Biochemist: Let's begin at E74, the residue both antibody chains reach for. The target is a NIPSNAP domain-containing protein from Actinomycetota, and the binder is an antibody Fv. I'll mark binder residues H: or L:; residues without a prefix belong to the target.
Target sequence: MGITAVTTWECTPASLPVLVEGSREAAPLHESMGAKNARLLRDSHGSNTVAHYALDFDSHEAYGAFIDAMRAHEWWSQLEAAVAEAHPNVLLKGTTVYYDVLSG
Starting heavy and light chains: VH: EVQLQESGPSLVKPSQTLSLTCSVTGDSITNDYWSWIRKFPGNKLEYMGYISYSGSTKYHPSLKSRISITRDTSKNQYYLQLNSVTTEDTATYYCASNRKGVWGAGTTVTVSS VL: DIVLTQSPATLSVTPGDSVSLSCRASQSIYGSVHWYQQKSHESPRLLIKYAKTRMSGIPSRFSGSGSGTDFTLSINSVETEDFGMYFCQQSYTSPRTFGGGTKLEIK

Here is the predicted structure of the unmutated complex.
């Protein structure tokens, strides 16, 4: 059963390039840990202050393994420090995990 | 295109402090993690530590008591200070960009009486 | 510390040969391994990051594979410019560590 984890970010316009570059650099790391199809999404016609970083997984088990591996990774502490430093210009709003009801 | 260049003394006496400078062009020093790496005689590489875009540092545990990595954002430079050197610190020292994987040309430092 | 063991220590080949260089980690590092090339009198150059991602400007004859503890750098049809030292490096946990290297030399 396919899983998509979506992390929602809010940022000032001036901080958007930081989020974009950070996401671009993180995608290969995340894909090396079992994530697929990393993408950073913004509304084409909506809010300019919100972005969604999406990762796909083959199962909840794969997502769980990814989370365990990521939290043990040196990158995780670097991310926590970066978010703390950027507050309130870049905000981590949360992660929602979806399953794909259309997958065959 | 980011470029890095190490500078500093080629000879340091035992018990002194080794001080090196890395000059960065083509990118702001606040945009990356910046590393010091050394290559010993015999081609063994050691990752000494880094300074992050926020100024935080992380050091190899074996060096923690005598290493310092600092930066000067107005000069776009970062620095290595290694205290109380011995002949075992003889190596080629490199500065490197973490994000781009680009290294400086390296500077050979000999620790000798 | 995570130990990276590279093999073979030396690989002697003729241009046109295809080769594989091994890097084995003492514990799982998932895909957090990077491959560097260092030619004589030059600084190291990053070829592959996170096991499989080729850096911009690196020829397509270079590729990386593996996950967990066993990783491979492959060079399809070695060219004369490819001779030199190859290192793997892990960034999963501190301290970051390097392998001992593989020397690729002309037969």
């Amino acid at each position: 059963m396919g899983i998509t984890a979506v992390t929602t970010w809010e940022c000032t316009p001036a901080s958007l390039p930081v989020l974009v570059e950070g996401s671009r650099e993180a995608a290969p790391l995340h894909e090396s840990m079992g994530a697929k199809n990393a993408r950073l999404l913004r509304d084409s016609h909506g809010s300019n202050t919100v972005a969604h970083y999406a990762l796909d997984f083959d199962s909840h088990e794969a997502y769980g393994a990814f989370i365990d591996a990521m939290r043990a990774h040196e990158w995780w502490s670097q991310l926590e420090a970066a978010v703390a430093e950027a507050h309130p210009n870049v905000l981590l709003k949360g992660t929602t995990v979806y399953y794909d009801v259309l997958s065959g | 295109e980011v470029q890095l260049q190490e500078s500093g003394p080629s000879l340091v006496k035992p018990s002194q402090t080794l001080s090196l400078t890395c000059s960065v062009t083509g990118d702001s020093i606040t945009n990356d993690y910046w590393s010091w790496i050394r290559k010993f005689p015999g081609n063994k590489l050691e990752y000494m530590g880094y300074i992050s875009y926020s100024g935080s540092t992380k050091y190899h545990p074996s060096l923690k008591s005598r290493i310092s990595i600092t930066r000067d954002t107005s000069k776009n430079q970062y620095y290595l200070q290694l205290n109380s050197v011995t002949t075992e610190d003889t190596a080629t020292y490199y500065c490197a960009s973490n994000r781009k994987g680009v290294w400086g040309a390296g500077t050979t430092v000999t620790v000798s009486s | 510390d995570i130990v990276l063991t590279q093999s073979p220590a030396t690989l002697s080949v003729t241009p046109g040969d295809s080769v594989s260089l091994s890097c084995r980690a003492s514990q799982s590092i998932y895909g957090s391994v990077h491959w560097y090339q260092q030619k004589s009198h030059e600084s190291p150059r990053l070829l592959i990051k996170y096991a499989k991602t080729r850096m911009s400007g690196i020829p397509s004859r270079f590729s990386g594979s593996g996950s967990g503890t066993d990783f491979t750098l492959s060079i399809n049809s070695v060219e004369t410019e490819d001779f030199g030292m190859y290192f793997c490096q892990q960034s999963y946990t501190s301290p970051r560590t390097f392998g001992g290297g593989t020397k690729l030399e002309i037969k």

Structural biologist: Numbering runs sequentially along each chain shown. Structures and outcomes alike are a prediction model's output, untested at the bench. In the starting model, H:Y50 hydrogen-bonds to E74 and Q78, L:R96 forms a salt bridge with E74, and L:Y92 bonds to it backbone to backbone. Nearby, P28, L29, M33 and A69 offer a greasier surface to the light chain.

Biochemist: Take H:Y33L first. H:Y33, in CDR-H1, rests against Q78. If H:Y33L were made, would binding to the target suffer?

Structural biologist: No, predicted binding holds steady, and the starting design remains the incumbent. H:L33 still lies against Q78, so the aromatic ring seems dispensable for that contact.

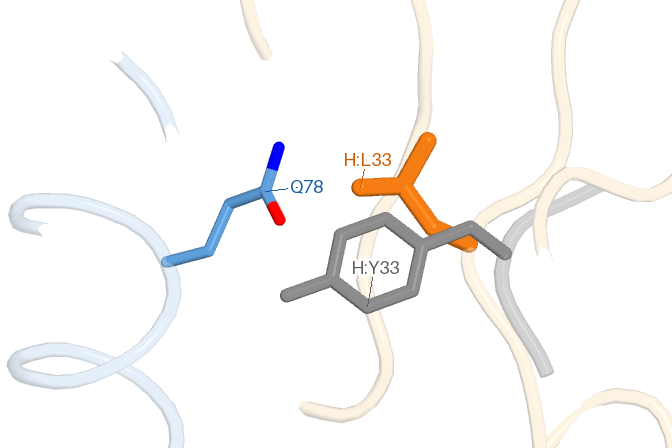
H:Y33L beside Q78, with the old side chain gray, the new one orange and the target blue. Throughout, dashed lines are the polar contacts of just the one model drawn; the text counts only contacts that most of the models share.

Biochemist: Next, H:K58Y/L:G31R. H:K58, in CDR-H2, makes only slight contact with E74; L:G31, in CDR-L1, shares a backbone-to-backbone hydrogen bond with S32. Suppose both were present. Would this become a poorer binder?

Structural biologist: Yes, a far poorer one by prediction, so neither is kept. The model can't confidently place either new side chain. A bulky arginine where glycine had none may disturb the close backbone contact, but the pair doesn't separate the two effects.

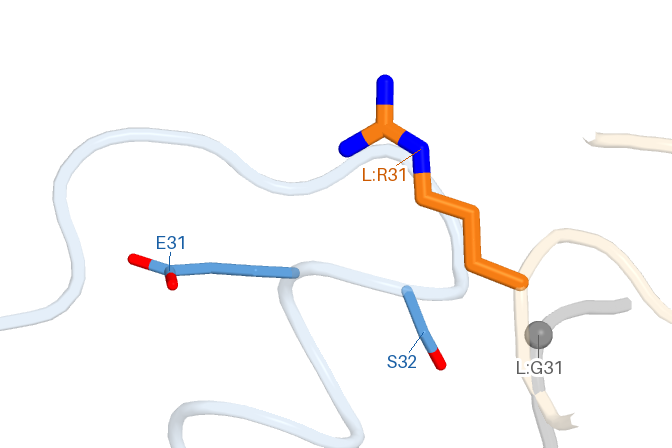
L:G31R, with E31 and S32 of the target.

Biochemist: Now H:Y53Q/L:Y30V. H:Y53, in CDR-H2, covers A82, while L:Y30, in CDR-L1, lies against M33 and A69. Could this variant give the binder a tighter hold?

Structural biologist: No, the predicted hold stays similar, and the incumbent is unchanged. H:Q53 finds no lasting partner, and L:V30 keeps M33 but loses A69. L:K49 newly touches P28, which may offset some of the loss.

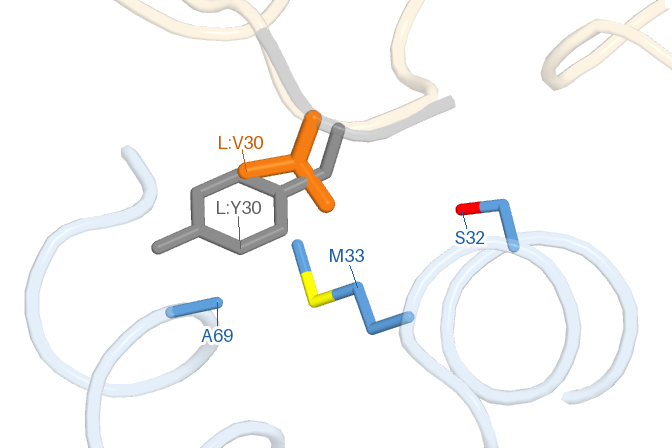
L:Y30V, with S32, M33 and A69 of the target.

Biochemist: Try L:Y30L/L:S91D. L:Y30 still covers M33 and A69, and L:S91, in CDR-L3, grazes H73 and E74. If these were made, would binding suffer?

Structural biologist: Yes, it is predicted to be worse, and the incumbent stays. L:L30 keeps A69 but not M33, and L:Y92 loses A72, though L:T53 gains P28. L:D91 also brings a negative charge near the negative E74, a plausible penalty that this pair can't isolate.

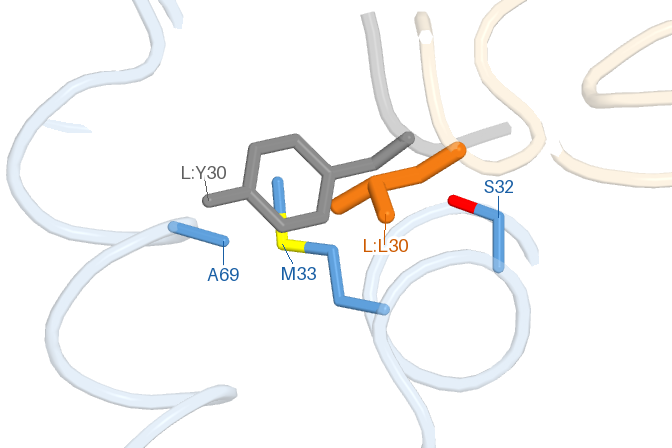
L:Y30L, with S32, M33 and A69 of the target.

Biochemist: Then H:Y53K/L:Y92M. H:Y53 covers A82. L:Y92, in CDR-L3, lies against A72 and H73 and bonds to E74 through its backbone. Suppose both were present. Would the binder be poorer?

Structural biologist: No, a better one is predicted, and both substitutions carry forward in the new incumbent. H:K53 forms a salt bridge with E25, a sensible match of opposite charges. L:M92 keeps all the contacts of L:Y92, and the backbone of L:S91 now bonds to H73. How much each substitution contributes is unresolved.

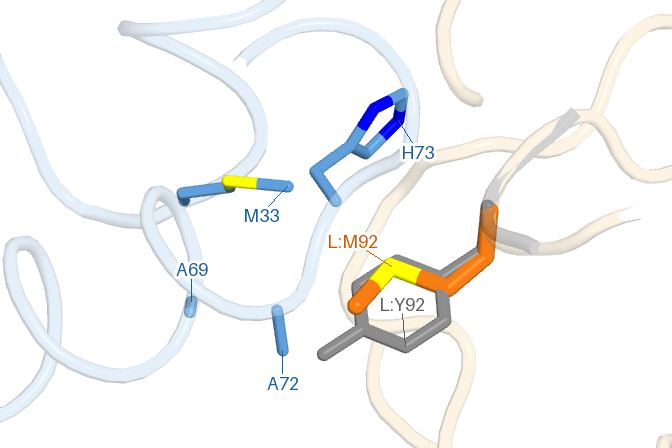
L:Y92M, with M33, A69, A72 and H73 of the target.

Biochemist: On that background comes L:S32V alone. L:S32, in CDR-L1, hydrogen-bonds to H73. Could L:S32V give the binder a tighter hold on the target?

Structural biologist: Yes, a tighter hold is predicted, and L:V32 joins the incumbent. It gives up the H73 bond and settles against L29 and M33 instead. L:M92 shifts too, gaining M33 while losing A72 and its backbone bond to E74. With one substitution, the gain is easier to read: an apolar side chain probably suits this apolar patch better than serine.

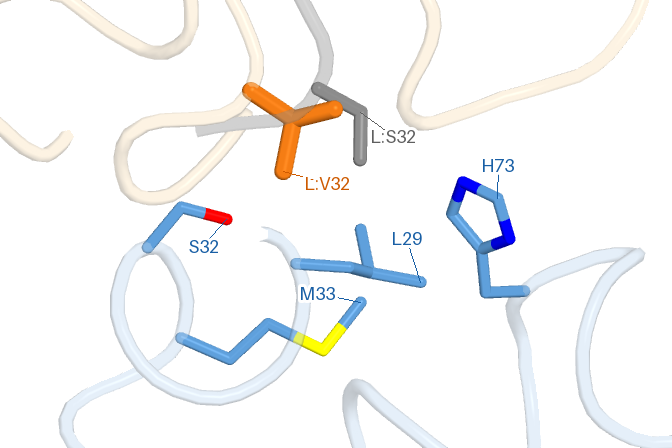
L:S32V, with L29, S32, M33 and H73 of the target.

Biochemist: Back to the heavy chain with H:Y33I/H:Y50Q. H:Y33 now both bonds to and packs against Q78; H:Y50, in CDR-H2, bonds to E74 and Q78 and also lies against E74. If both were replaced, would binding suffer?

Structural biologist: No, it is predicted to hold about level, so the incumbent stands. Yet H:I33 only grazes Q78 and H:Q50 only grazes E74. The lost contacts would suggest a penalty, and the model doesn't show why none appears.

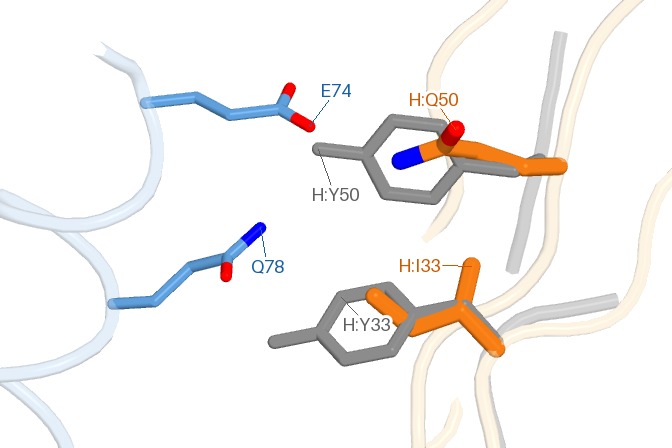
H:Y33I and H:Y50Q, with E74 and Q78 of the target.

Biochemist: Consider L:G31T/L:S91E. L:G31 holds its backbone bond to S32, and the backbone of L:S91 bonds to H73. Suppose both were present. Would this become a poorer binder?

Structural biologist: Yes, a much poorer one is predicted, and the incumbent stays. Neither new residue is placed with confidence. Added bulk at L:31 and a negative charge near E74 are both reasonable suspects, but they arrive together.

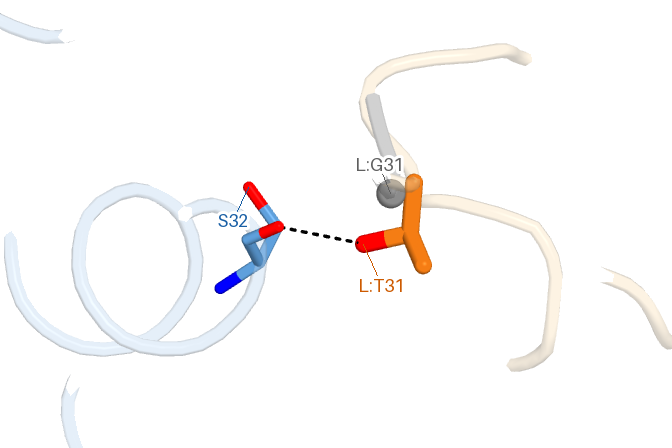
L:G31T, with S32 of the target.

Biochemist: H:Y33R goes in alone, where H:Y33 bonds to and packs on Q78. Could it give the binder a tighter hold?

Structural biologist: No, the hold is predicted to stay similar, and H:Y33 remains. H:R33 gains a salt bridge with E74 and keeps a hydrogen bond to Q78, while L:M92 regains A72. Since L:R96 already pairs with E74 in the starting model, a second positive charge may add little.

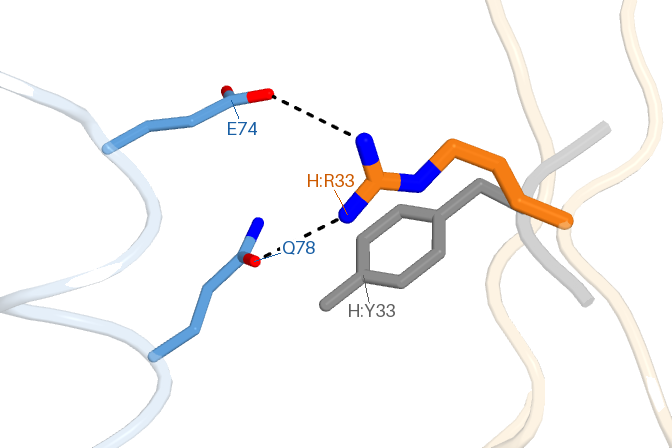
H:Y33R, with E74 and Q78 of the target.

Biochemist: Next is H:Y33F/H:R99N. H:Y33 has the same two contacts with Q78; H:R99, in CDR-H3, forms salt bridges with E21 and E25 and lies over E25. If this variant were made, would binding suffer?

Structural biologist: No, predicted binding is about as good as before, with the incumbent unchanged. H:F33 packs on Q78 without the hydrogen bond, and H:N99 merely grazes E25. Neutral asparagine can't replace those salt bridges, so they may contribute little here overall.

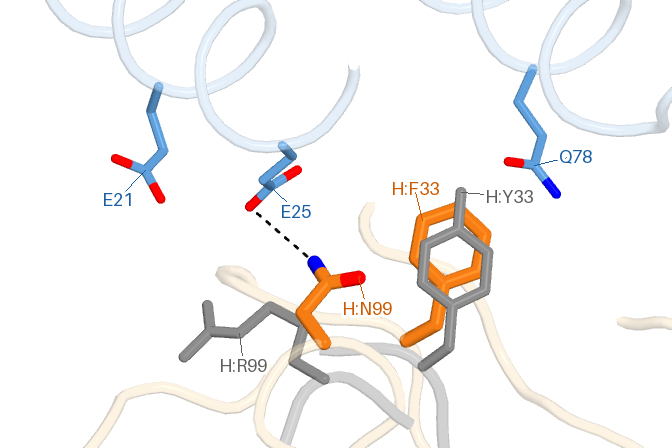
H:Y33F and H:R99N, with E21, E25 and Q78 of the target.

Biochemist: The same H:Y33F now comes with L:S91P. H:Y33 bonds to and packs on Q78, and L:S91 bonds to H73 through its backbone. Suppose both were present. Would the binder be poorer?

Structural biologist: Yes, a poorer one is predicted, so the incumbent stays. H:F33 still packs on Q78, and L:P91 keeps the backbone bond, so the contacts don't explain the drop. H:Y33F was tolerated beside H:R99N, which points suspicion at L:S91P without proving it.

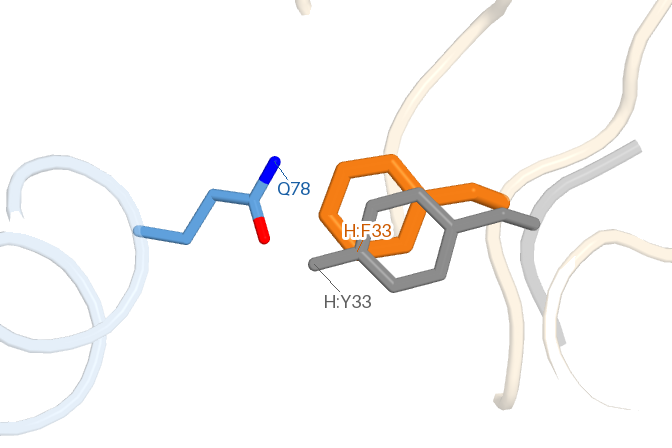
H:Y33F, with Q78 of the target.

Biochemist: L:Y50E stands alone. L:Y50, in CDR-L2, covers P28, L29 and S32. Could this substitution tighten the hold?

Structural biologist: No, a much looser hold is predicted, and L:Y50 stays. L:E50 touches the same three residues, and L:M92 even gains A72, so counting contacts would mislead. The likely cost is a charged side chain replacing an aromatic one against largely apolar neighbors.

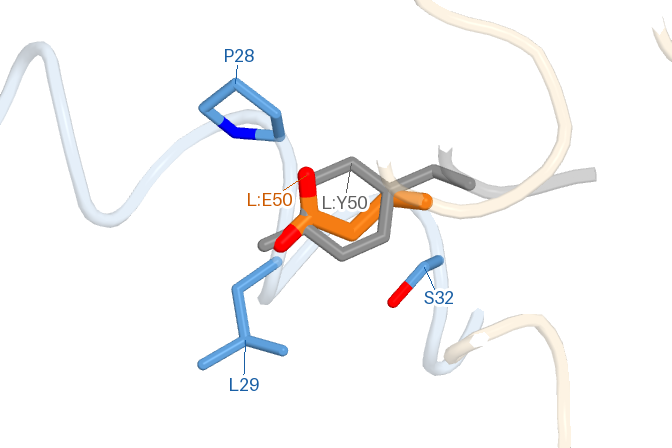
L:Y50E, with P28, L29 and S32 of the target.

Biochemist: Its namesake on the other chain gets H:Y50K. H:Y50 bonds to E74 and Q78 and packs on E74. If H:Y50K were made, would binding suffer?

Structural biologist: No, it is predicted to hold steady, leaving the incumbent in place. H:K50 forms a salt bridge with E74, but its own bond to Q78 goes, as does the one from H:Y33. The new charge pairing may simply offset those losses.

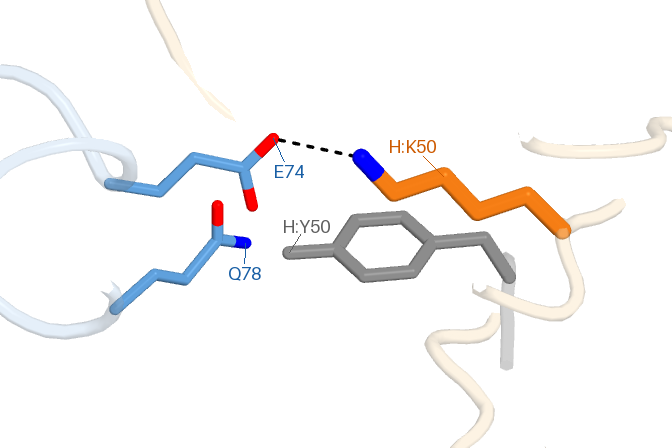
H:Y50K, with E74 and Q78 of the target.

Biochemist: Now H:Y33T/L:G31L. H:Y33 bonds to and packs on Q78; L:G31 has its backbone bond to S32. Suppose both were present. Would this be a poorer binder?

Structural biologist: Yes, far poorer by prediction, and neither is adopted. H:T33 has no lasting contact. L:L31 retains the backbone bond and packs on S32, but neighboring L:V32 loses M33. The extra bulk at L:31 may displace that neighbor, though H:Y33T could share the blame.

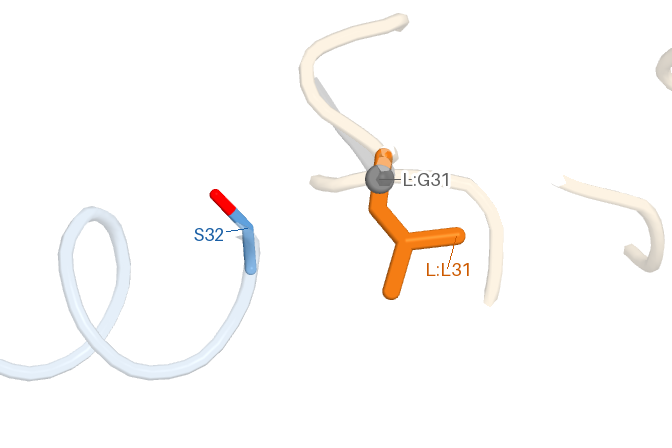
L:G31L, with S32 of the target.

Biochemist: Then H:S52L/L:V32L. H:S52, in CDR-H2, has no steady partner, while L:V32 lies against L29 and M33. Could this pair give a tighter hold on the target?

Structural biologist: Yes, a tighter hold is predicted, and both enter the incumbent. H:L52 packs on E74 and Q78, and L:L32 covers L29, M33 and now S32. The backbones of H:K53 and H:S54 gain bonds to Q78, and H:Y33 packs on E74. In exchange, H:Y33 and H:Y50 lose their bonds to Q78, and L:M92 loses M33. Larger apolar side chains probably bury more surface, but the credit is shared.

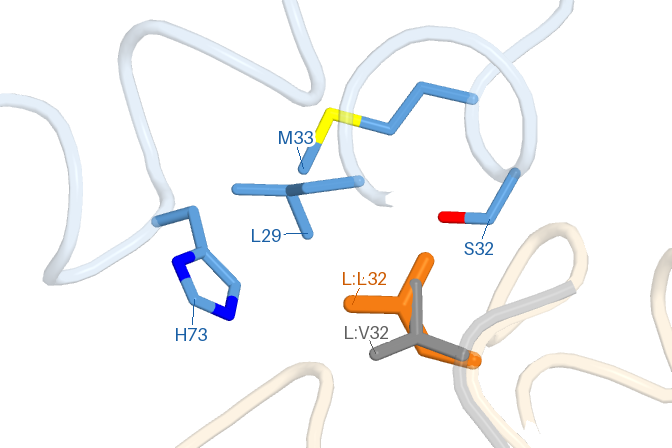
L:V32L, with L29, S32, M33 and H73 of the target.

Biochemist: L:G31R returns, this time with L:Y50G. L:G31 bonds to S32 through its backbone, and L:Y50 covers P28, L29 and S32. If both were made, would binding suffer?

Structural biologist: Yes, severely, by prediction, so the incumbent stays. Neither residue is confidently placed. Glycine has no side chain to cover the patch L:Y50 occupied, and arginine adds bulk at L:31; either could contribute.

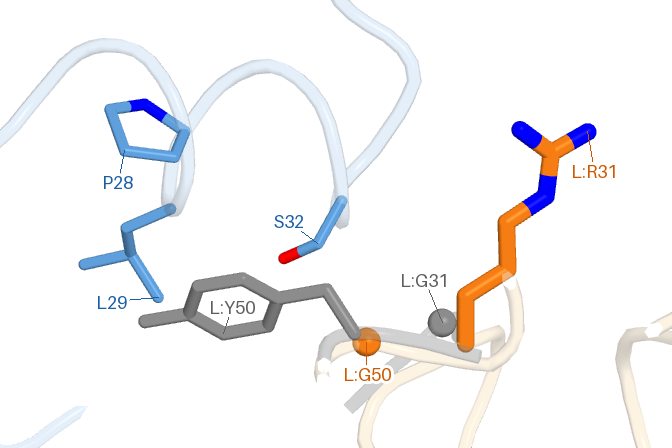
L:G31R and L:Y50G laid onto the earlier design's pose, with P28, L29 and S32 of the target.

Biochemist: H:Y33R also returns, now beside H:L52. H:Y33 currently packs on E74 and Q78. Suppose H:Y33R were present. Would the binder be poorer?

Structural biologist: Yes, a poorer one is predicted this time, and H:Y33 stays. H:R33 only grazes Q78, with no salt bridge to E74, and H:K53 and H:S54 lose their bonds to Q78. The same substitution was neutral earlier, so its effect seems to depend on the surrounding loop.

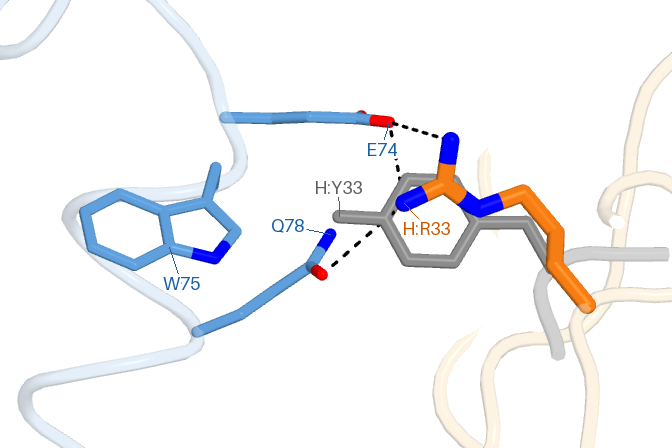
H:Y33R, with E74, W75 and Q78 of the target.

Biochemist: Consider L:Y30T/L:L32S. L:Y30 packs on A69, and L:L32 covers L29, S32 and M33. Could this variant hold the target more tightly?

Structural biologist: No, a far looser hold is predicted, and neither is kept. L:S32 recovers the bond to H73, H:Y50 regains Q78, and L:M92 regains its backbone bond to E74. Still, L:T30 makes only glancing contact, and the apolar cover from L:L32 disappears. That loss is the likelier cause, though the two substitutions aren't separated.

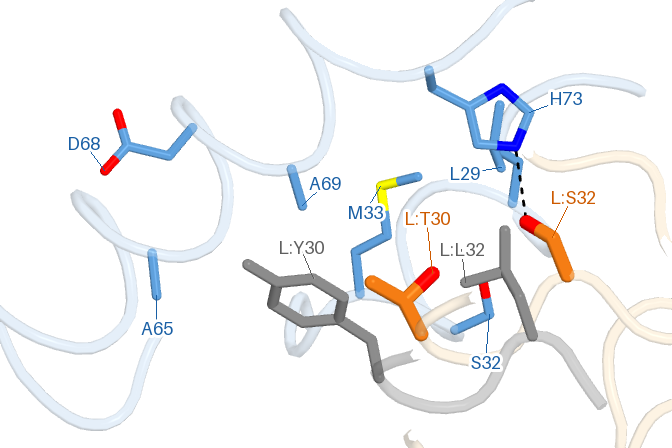
L:Y30T and L:L32S, with L29, S32, M33, A65, D68, A69 and H73 of the target.

Biochemist: That was the last variant. Which design stands?

Structural biologist: The incumbent with H:S52L, H:Y53K, L:S32L and L:Y92M, predicted to be far better than the start.
Final heavy and light chains: VH: EVQLQESGPSLVKPSQTLSLTCSVTGDSITNDYWSWIRKFPGNKLEYMGYILKSGSTKYHPSLKSRISITRDTSKNQYYLQLNSVTTEDTATYYCASNRKGVWGAGTTVTVSS VL: DIVLTQSPATLSVTPGDSVSLSCRASQSIYGLVHWYQQKSHESPRLLIKYAKTRMSGIPSRFSGSGSGTDFTLSINSVETEDFGMYFCQQSMTSPRTFGGGTKLEIK

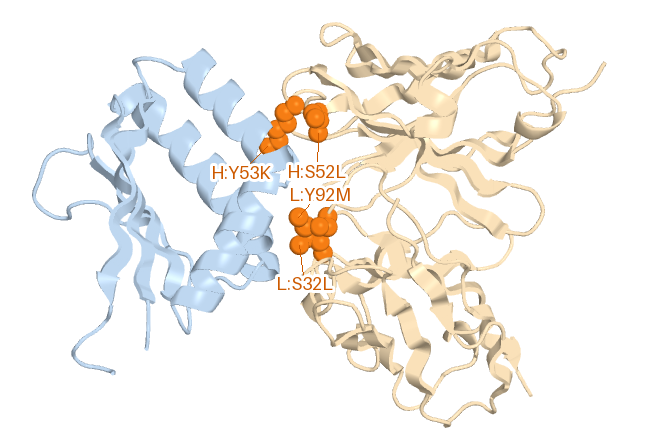
The whole final complex, target pale blue and binder pale orange, with side chains that differ from the start as orange spheres.

Biochemist: So what does this target want from a binder?

Structural biologist: The predictions favor an apolar side chain at L:32, facing L29 and M33. Valine beat serine on its own there, and leucine arrived in a further improvement. They favor keeping L:Y50 over P28 and L29, and avoiding a negative charge there. L:G31 looks best left as glycine: threonine, leucine and arginine all appeared in much weaker variants, though never alone. L:S91 also seems worth keeping, since aspartate, glutamate and proline each came with a decline, again in pairs.

On the heavy chain, lysine at H:53 can pair with E25, and leucine at H:52 can cover E74 and Q78; both came in favorable pairs. H:Y50 tolerates lysine, and H:33 tolerates several replacements, but arginine there became unfavorable once the loop changed. Above all, a new salt bridge or hydrogen bond is no guarantee of stronger predicted binding.